# Fitting a minibinder to a Halieaceae asparaginase

The binder covers a patch of a Halieaceae asparaginase formed by an exposed helix, the strands beside it and nearby loops. The starting design, an 85-residue minibinder, lays its first two helices across this surface and reaches one strand with its N-terminal loop.

Target sequence: MQLFVLETGGTINGILDPGAVAPTSSRVAAWLYRHAGRLQLQPQVQIIAMKDSRAIDGDDRQRLAAAVEAAPVQRILIPHGTYTMPETGRYLREHLSEQSLAKSVVLVGSMTPLGEPASDAPAALEFALATLREKPVGVWIAVGGRVWDPHAVVKDPATGNYVPHQRP

Starting binder: MSDDLGLSFEEAKFLGGVLLELIQEDEFDSEEDRQYVINEMARTVKSLAKMPKGDKVIQQLFEGLVKAGNPTAKETIKKLKKVLP

Here is the predicted structure of the unmutated complex.
């Protein structure tokens, strides 16, 4: 599976707060390449930002959207922090061209960093990759073992879980 | 895949560093995973060889592989010697 990986940071990469110094490496990139044979991946990684999602700004989102537009493949993975991931997902749906909205774009995050004992990040990445294999059209969030519409999800501040934004 | 797909010097240097770390660890779950990393390092080095600043990075990657000295690093060195002039 050919895959463009557009990194923005987040806890999944070991970035734990908005004041963290940007790392010079990527835990997500290392994990993807380590497992690419087994997972039958051909990843290509670009670093857009390495930030806590609360520090992601409009310029970061503009550069991210430009990278989605320029990507020569249909499947795009976006590692991202979970706090503002719905905002980034909505931004992409609202600002991408119709041509790029025909691509399959999945944002992914975790509650604990890759490489930590009992981290949820490996399962989160495998779920996001399985979602991309099905190639859902448009921009989606893969968090908590579910696929979310960015317009229909919010992070519950009490639990940290993603829940429906407009409850019946 | 071709380095013409927008792989910059900084991106190739970054990827080389990631692959070197994996080879230094030499902790792969399968032969398929190990071979993928070896082959990707060879492709990355071949891309760097076409870039004006690539030679220094290639030398640093070779030095890291020699220092590692493990079976995967040795196999990687052998493969790199076949794809470089």
């Amino acid at each position: 599976m050919q895959l463009f990986v557009l990194e923005t940071g987040g806890t999944i990469n070991g970035i734990l707060d908005p004041g963290a110094v940007a790392p010079t490496s990527s835990r997500v990139a290392a994990w993807l390449y380590r497992h690419a044979g087994r997972l039958q991946l051909q990843p290509q990684v670009q670093i857009i930002a390495m930030k806590d999602s609360r520090a992601i700004d409009g310029d970061d989102r503009q550069r991210l959207a430009a990278a989605v537009e320029a990507a020569p493949v249909q499947r795009i993975l976006i590692p991202h922090g979970t706090y503002t991931m719905p905002e980034t997902g909505r931004y992409l749906r609202e600002h991408l061209s119709e041509q790029s909205l025909a691509k399959s774009v999945v944002l992914v995050g975790s509650m604990t960093p890759l490489g930590e004992p009992a981290s949820d990040a490996p399962a989160a990445l495998e779920f996001a990759l399985a979602t991309l294999r099905e190639k859902p059209v448009g921009v989606w969030i893969a968090v908590g073992g579910r696929v979310w519409d960015p317009h229909a999800v919010v992070k519950d501040p009490a639990t940290g879980n993603y829940v429906p934004h407009q409850r019946p | 895949m071709s380095d013409d797909l927008g792989l910059s010097f900084e991106e190739a240097k970054f990827l080389g560093g990631v692959l070197l770390e994996l080879i230094q660890e030499d902790e792969f779950d399968s032969e398929e995973d190990r071979q993928y990393v070896i082959n990707e390092m060879a492709r990355t080095v071949k891309s760097l060889a076409k870039m004006p600043k690539g030679d220094k990075v290639i030398q640093q990657l070779f030095e890291g592989l020699v220092k590692a000295g493990n079976p995967t690093a040795k196999e990687t060195i052998k493969k790199l010697k076949k794809v470089l002039p």

Every structure and every effect on binding described here is computed, not measured. Each mutant of the binder is built on the baseline, the best design so far, and compared with it.

## The end of the target helix

A colleague thinks E25D binds more poorly than the baseline. Does the prediction agree?

Yes, predicted binding is weaker, and the mutation is dropped. Glu25, in the binder's first helix, forms a salt bridge with target Arg34. Aspartate keeps the charge but makes no steady contact, probably because it is one methylene shorter. New links from binder Asp29 to target His35 and Arg38 do not compensate.

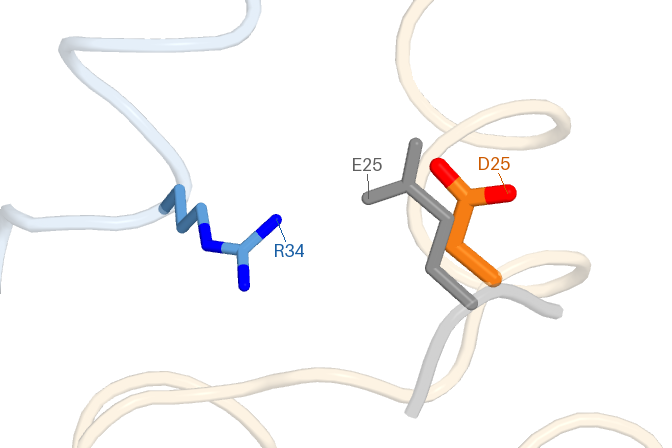
E25D beside target Arg34, with the old side chain gray, the new one orange and the target blue. The close-ups each come from a single predicted structure, whose polar contacts are dashed; a bond that most other predictions lack is treated as absent in the text.

Does Y36D improve or worsen binding?

It greatly worsens predicted binding and is discarded. Tyr36, in the binder's second helix, rests against target Tyr33, Ala36 and Gly37 and hydrogen-bonds to the backbone of target Leu41. With aspartate, the binder cannot be placed reliably. A short, charged side chain presumably supplies neither the ring's surface nor its reach.

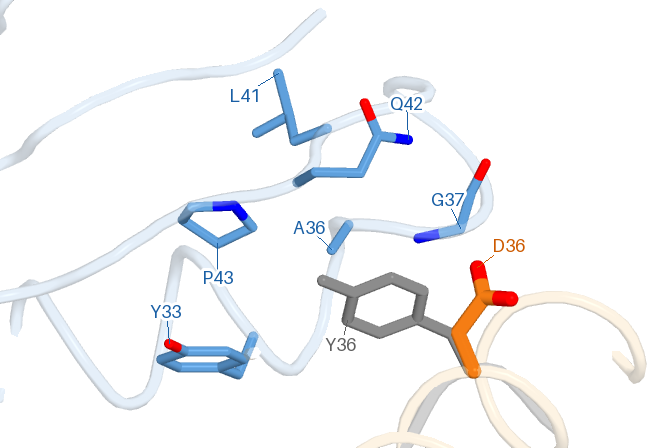
Y36D laid onto the earlier design's pose, near target Tyr33, Ala36, Gly37 and Leu41.

Would D33N weaken or strengthen the binder's grip?

The modelled grip is much weaker, so Asp33 stays. This residue of the binder's second helix touches target Arg34, His35 and Arg38 and hydrogen-bonds to the target backbone at Gly37 and Arg38. The mutant has no dependable docked arrangement. Asparagine is similar in size, so the likely cause is the loss of charge near two arginines, or the exchange of an acceptor oxygen for a donor group.

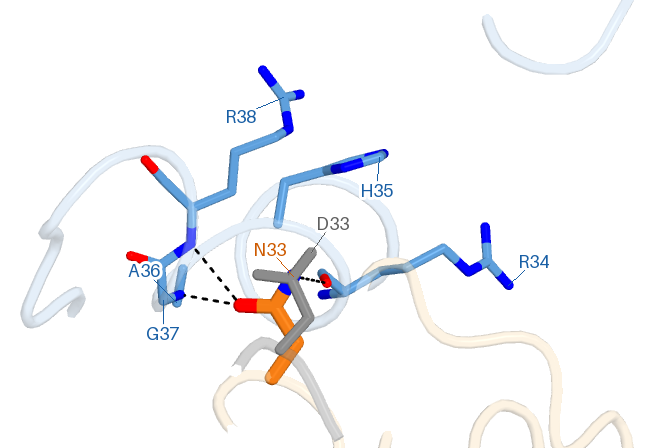
D33N with the target stretch from Arg34 to Arg38.

## The binder's first helix and its neighbor

Which binds more strongly, F14M/Y36N or the baseline?

The baseline, by a wide predicted margin, and it is retained. Phe14, in the binder's first helix, covers target Ser25, Ser26, Ala29 and Ile47, whereas methionine meets Thr24, Ser25 and Ile47. Binder Asn36 keeps none of the tyrosine's contacts. The binder also shifts, losing contacts that include the backbone hydrogen bond from its Glu27 to target Arg34. The Y36D result casts suspicion on the missing tyrosine, but the two effects cannot be separated here.

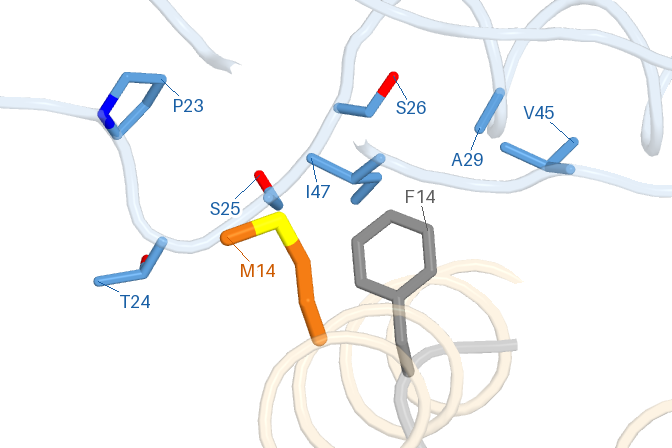
F14M among target residues including Thr24, Ser25, Ser26, Ala29 and Ile47.

Is F14Y/E40A enhancing, neutral or detrimental for affinity?

It is predicted to be detrimental, and neither mutation is kept. Binder Tyr14 still touches target Ser25 and Ile47 and gains a hydrogen bond to the Ser26 backbone, but leaves Ala29. In the binder's second helix, alanine loses the contact that Glu40 makes with target Tyr33. Either loss of packing could outweigh the new bond.

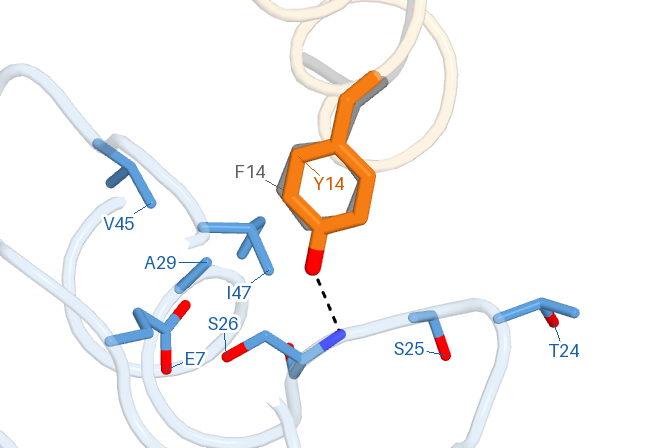
F14Y near target Ser25, Ser26, Ala29 and Ile47.

Is E25P predicted to bind more strongly?

No, it is predicted to bind far more weakly and is set aside. Binder Glu25 again gives up its salt bridge to target Arg34, and this time no trustworthy complex emerges. Proline lacks the backbone NH used in helical hydrogen bonding, so distortion of the first helix may explain why it fares worse than aspartate.

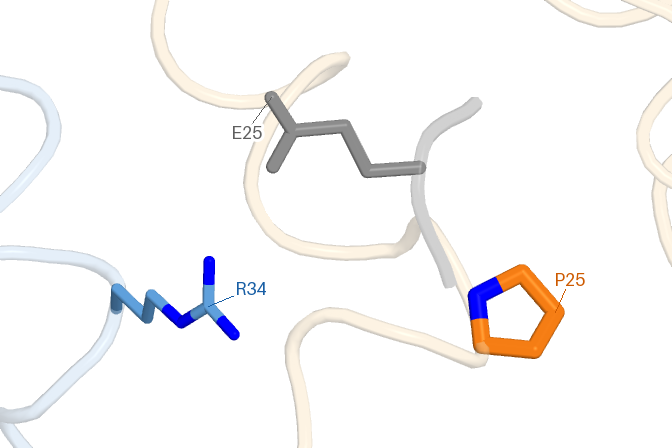
E25P laid onto the earlier design's pose, beside target Arg34.

Is it true, as a colleague suspects, that L15R binds more poorly?

No, computed binding is stronger, and L15R becomes the baseline. Leu15, in the binder's first helix, lies against target Tyr33. Arginine preserves that contact and adds a hydrogen bond to the same tyrosine, although binder Asp33 stops packing against target Arg38. A long hydrocarbon stem with a polar tip plausibly suits a partner that has both a ring and a hydroxyl.

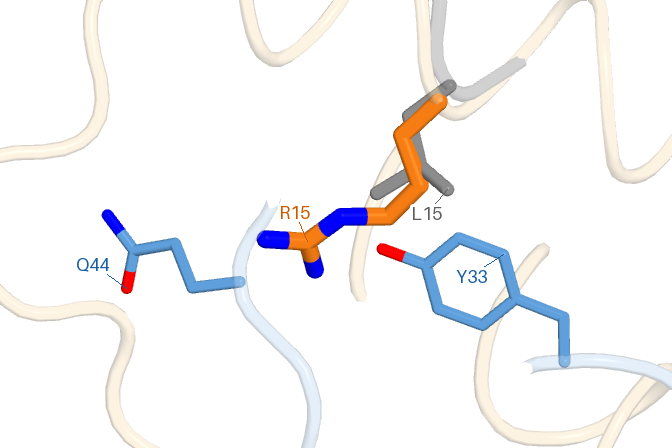
L15R with target Tyr33 and Gln44.

## The contact face and the helices behind it

Can you tell whether E32P improves or worsens binding?

It worsens binding in the prediction and is not adopted. Glu32, in the binder's second helix, sits against target Gly37, which proline only grazes. Binder Tyr36 also loses its hydrogen bond to target Leu41, suggesting that proline alters how this helix sits. New contacts from binder Leu7 to target Gln44 and from binder Arg15 to the target Pro43 backbone are not enough.

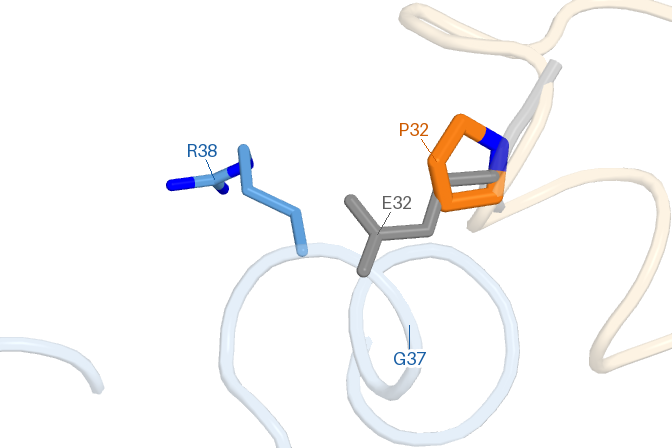
E32P beside target Gly37 and Arg38.

Does G64K loosen or tighten the grip?

It loosens the predicted grip sharply, so glycine remains. Position 64 lies in the binder's third helix, where neither residue steadily touches the target, and the contacts do not explain the result. Lysine might crowd the binder's own fold.

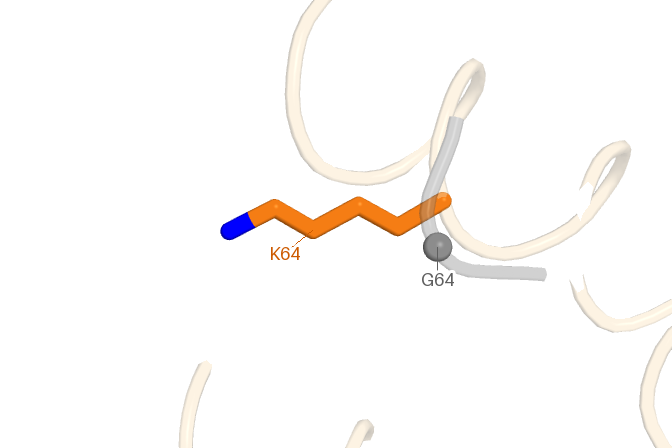
G64K, with no target residue close enough to draw.

How does E32W rank against the baseline?

Its predicted binding is far weaker, and the baseline stands. Tryptophan lies against target Gly37 just as glutamate does, so the contacts offer no clear cause. A bulky ring may be poorly accommodated at this polar end of the target helix.

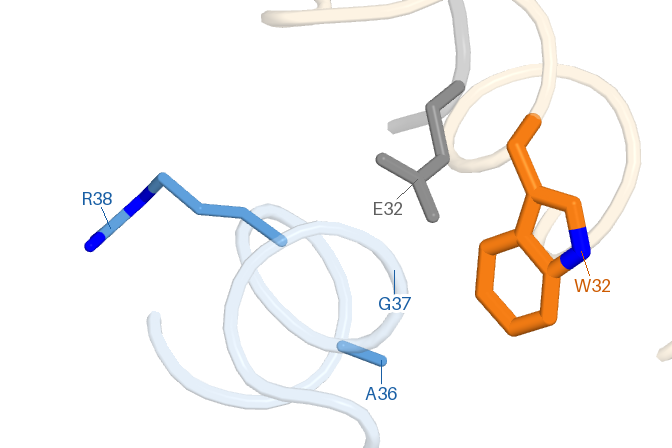
E32W with target Ala36, Gly37 and Arg38.

How would you classify L22P/Y36F: enhancing, neutral or detrimental?

It is strongly detrimental to computed affinity and is rejected. Binder Leu22 contacts target Ala30, Tyr33 and Arg34, while binder Tyr36 bonds to the target Leu41 backbone. The mutant's placement is too uncertain to assign contacts. Proline may disrupt the first helix, and phenylalanine lacks tyrosine's hydrogen-bonding hydroxyl; either or both could be responsible.

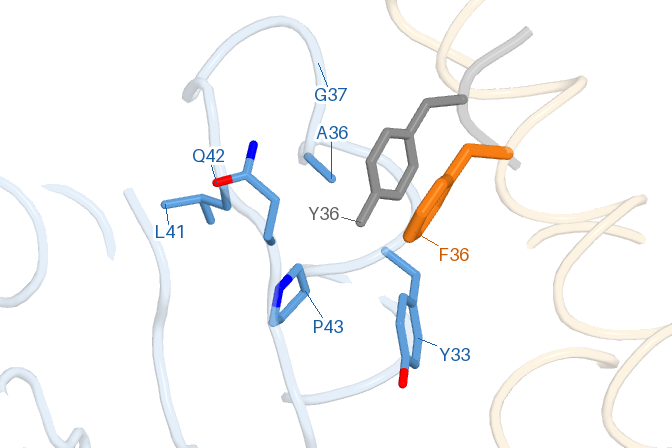
Y36F near target Tyr33, Ala36, Gly37 and Leu41.

Should L5I/V18F be expected to bind more strongly?

No, much weaker binding is expected, and the baseline is unchanged. In the binder's N-terminal loop, Ile5 keeps leucine's backbone hydrogen bond to target Gln44 and its contact with Pro72, but loses target Phe4. In the first helix, binder Val18 meets target Ala29 and Ala30. Phenylalanine spreads onto target Ser25, Ser26 and Tyr33 as well, while binder Leu22 loses target Ala30. The ring may wedge the helices apart, though neither mutation is tested alone.

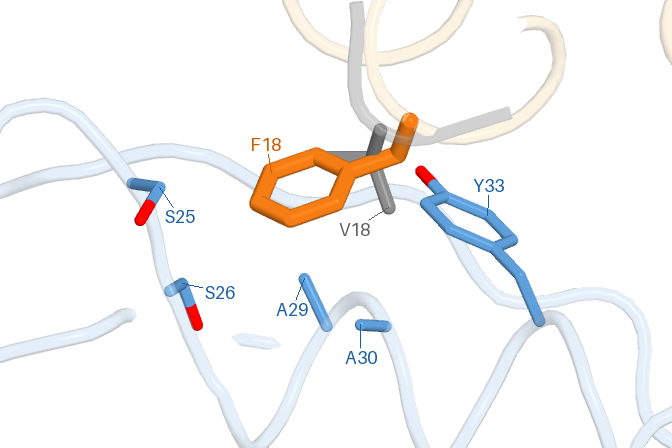
V18F with target Ser25, Ser26, Ala29, Ala30 and Tyr33.

A colleague expects E32Q/L80A to bind more poorly. Is that borne out?

No, it is predicted to bind more strongly, and both mutations join the baseline. Binder Gln32 stays against target Gly37 and adds a hydrogen bond to its backbone. Unlike a carboxylate, an amide can donate to a carbonyl oxygen, which may suit the end of a helix. Position 80, in the binder's fourth helix, makes no steady target contact before or after, but an indirect contribution from L80A remains possible.

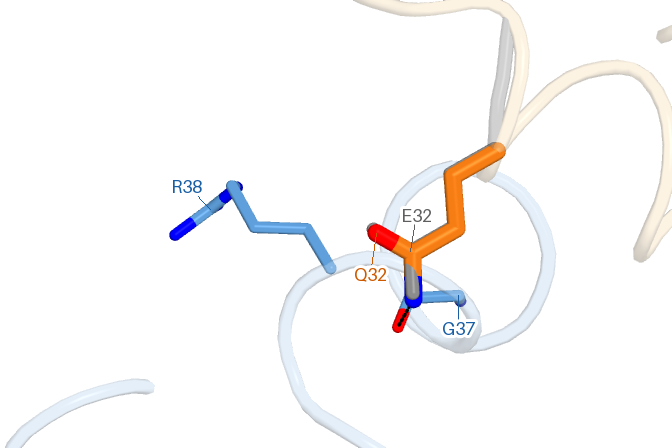
E32Q beside target Gly37 and Arg38.

Would you say that Q60D improves or worsens binding to the target?

Neither: it looks neutral in the prediction and is not carried forward. Neither glutamine nor aspartate has a lasting target contact from this site in the binder's third helix, which probably explains why the added charge matters little.

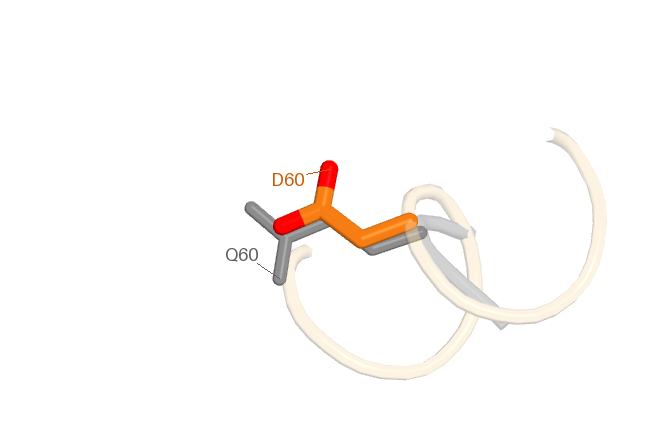
Q60D, with no target residue near enough to show.

## Around target Tyr33

Would S2K/R15L strengthen or weaken the hold on the target?

It weakens the modelled hold, so both mutations are dropped. Position 2, in the binder's N-terminal loop, has no steady target contact either way. Restoring binder Leu15 keeps the packing against target Tyr33 but removes the hydrogen bond. Binder Tyr36 gains contact with that tyrosine, while binder Leu5 loses target Pro72. The earlier L15R result points to the reversal as the likely cause, without excluding S2K.

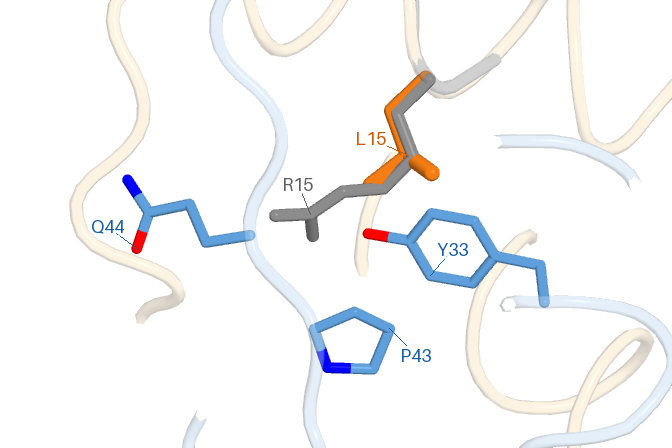
R15L with target Tyr33, Pro43 and Gln44.

Between E40L and the baseline, which binds more strongly?

E40L does, according to the prediction, and it becomes the baseline. Both side chains touch target Tyr33, but leucine probably offers the ring a better nonpolar partner. Binder Val18 now reaches that tyrosine too, and binder Glu21 hydrogen-bonds to target Ser25. Meanwhile binder Phe14 loses contact with target Val45, and binder Arg15 loses its hydrogen bond to target Tyr33, so that bond appears dispensable here.

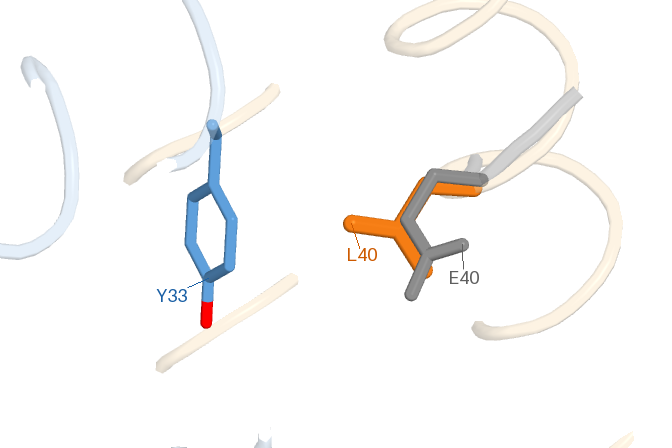
E40L beside target Tyr33.

## The whole interface

The best design carries L15R/E32Q/E40L/L80A and is predicted to bind far better than the starting design, with a confidently modelled interface.

Final binder: MSDDLGLSFEEAKFRGGVLLELIQEDEFDSEQDRQYVINLMARTVKSLAKMPKGDKVIQQLFEGLVKAGNPTAKETIKKAKKVLP

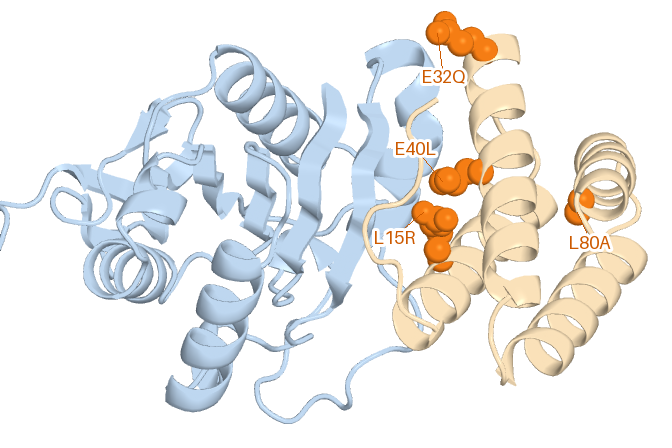
The final complex, with the target pale blue, the binder pale orange and side chains that differ from the start as orange spheres.

The predictions favor a binder that surrounds target Tyr33 with hydrocarbon, supplied by its Val18, Leu19, Leu22 and Leu40, and they prefer arginine to leucine at binder position 15. Binder Phe14 and Leu5 extend the packing onto the target's strands and loops, although their replacements are tested only in pairs.

At the end of the target helix, they favor precise polar chemistry: binder Asp33 for the target backbone at Gly37 and Arg38, binder Tyr36 for that of target Leu41, and probably binder Gln32 as a donor to target Gly37. Glutamate is preferred at binder position 25, even though its salt bridge is not among the final contacts.

They disfavor prolines in the contacting helices, short polar replacements for binder Tyr36, a large aromatic at binder position 32 and perhaps 18, and lysine in place of binder Gly64, despite its distance from the target.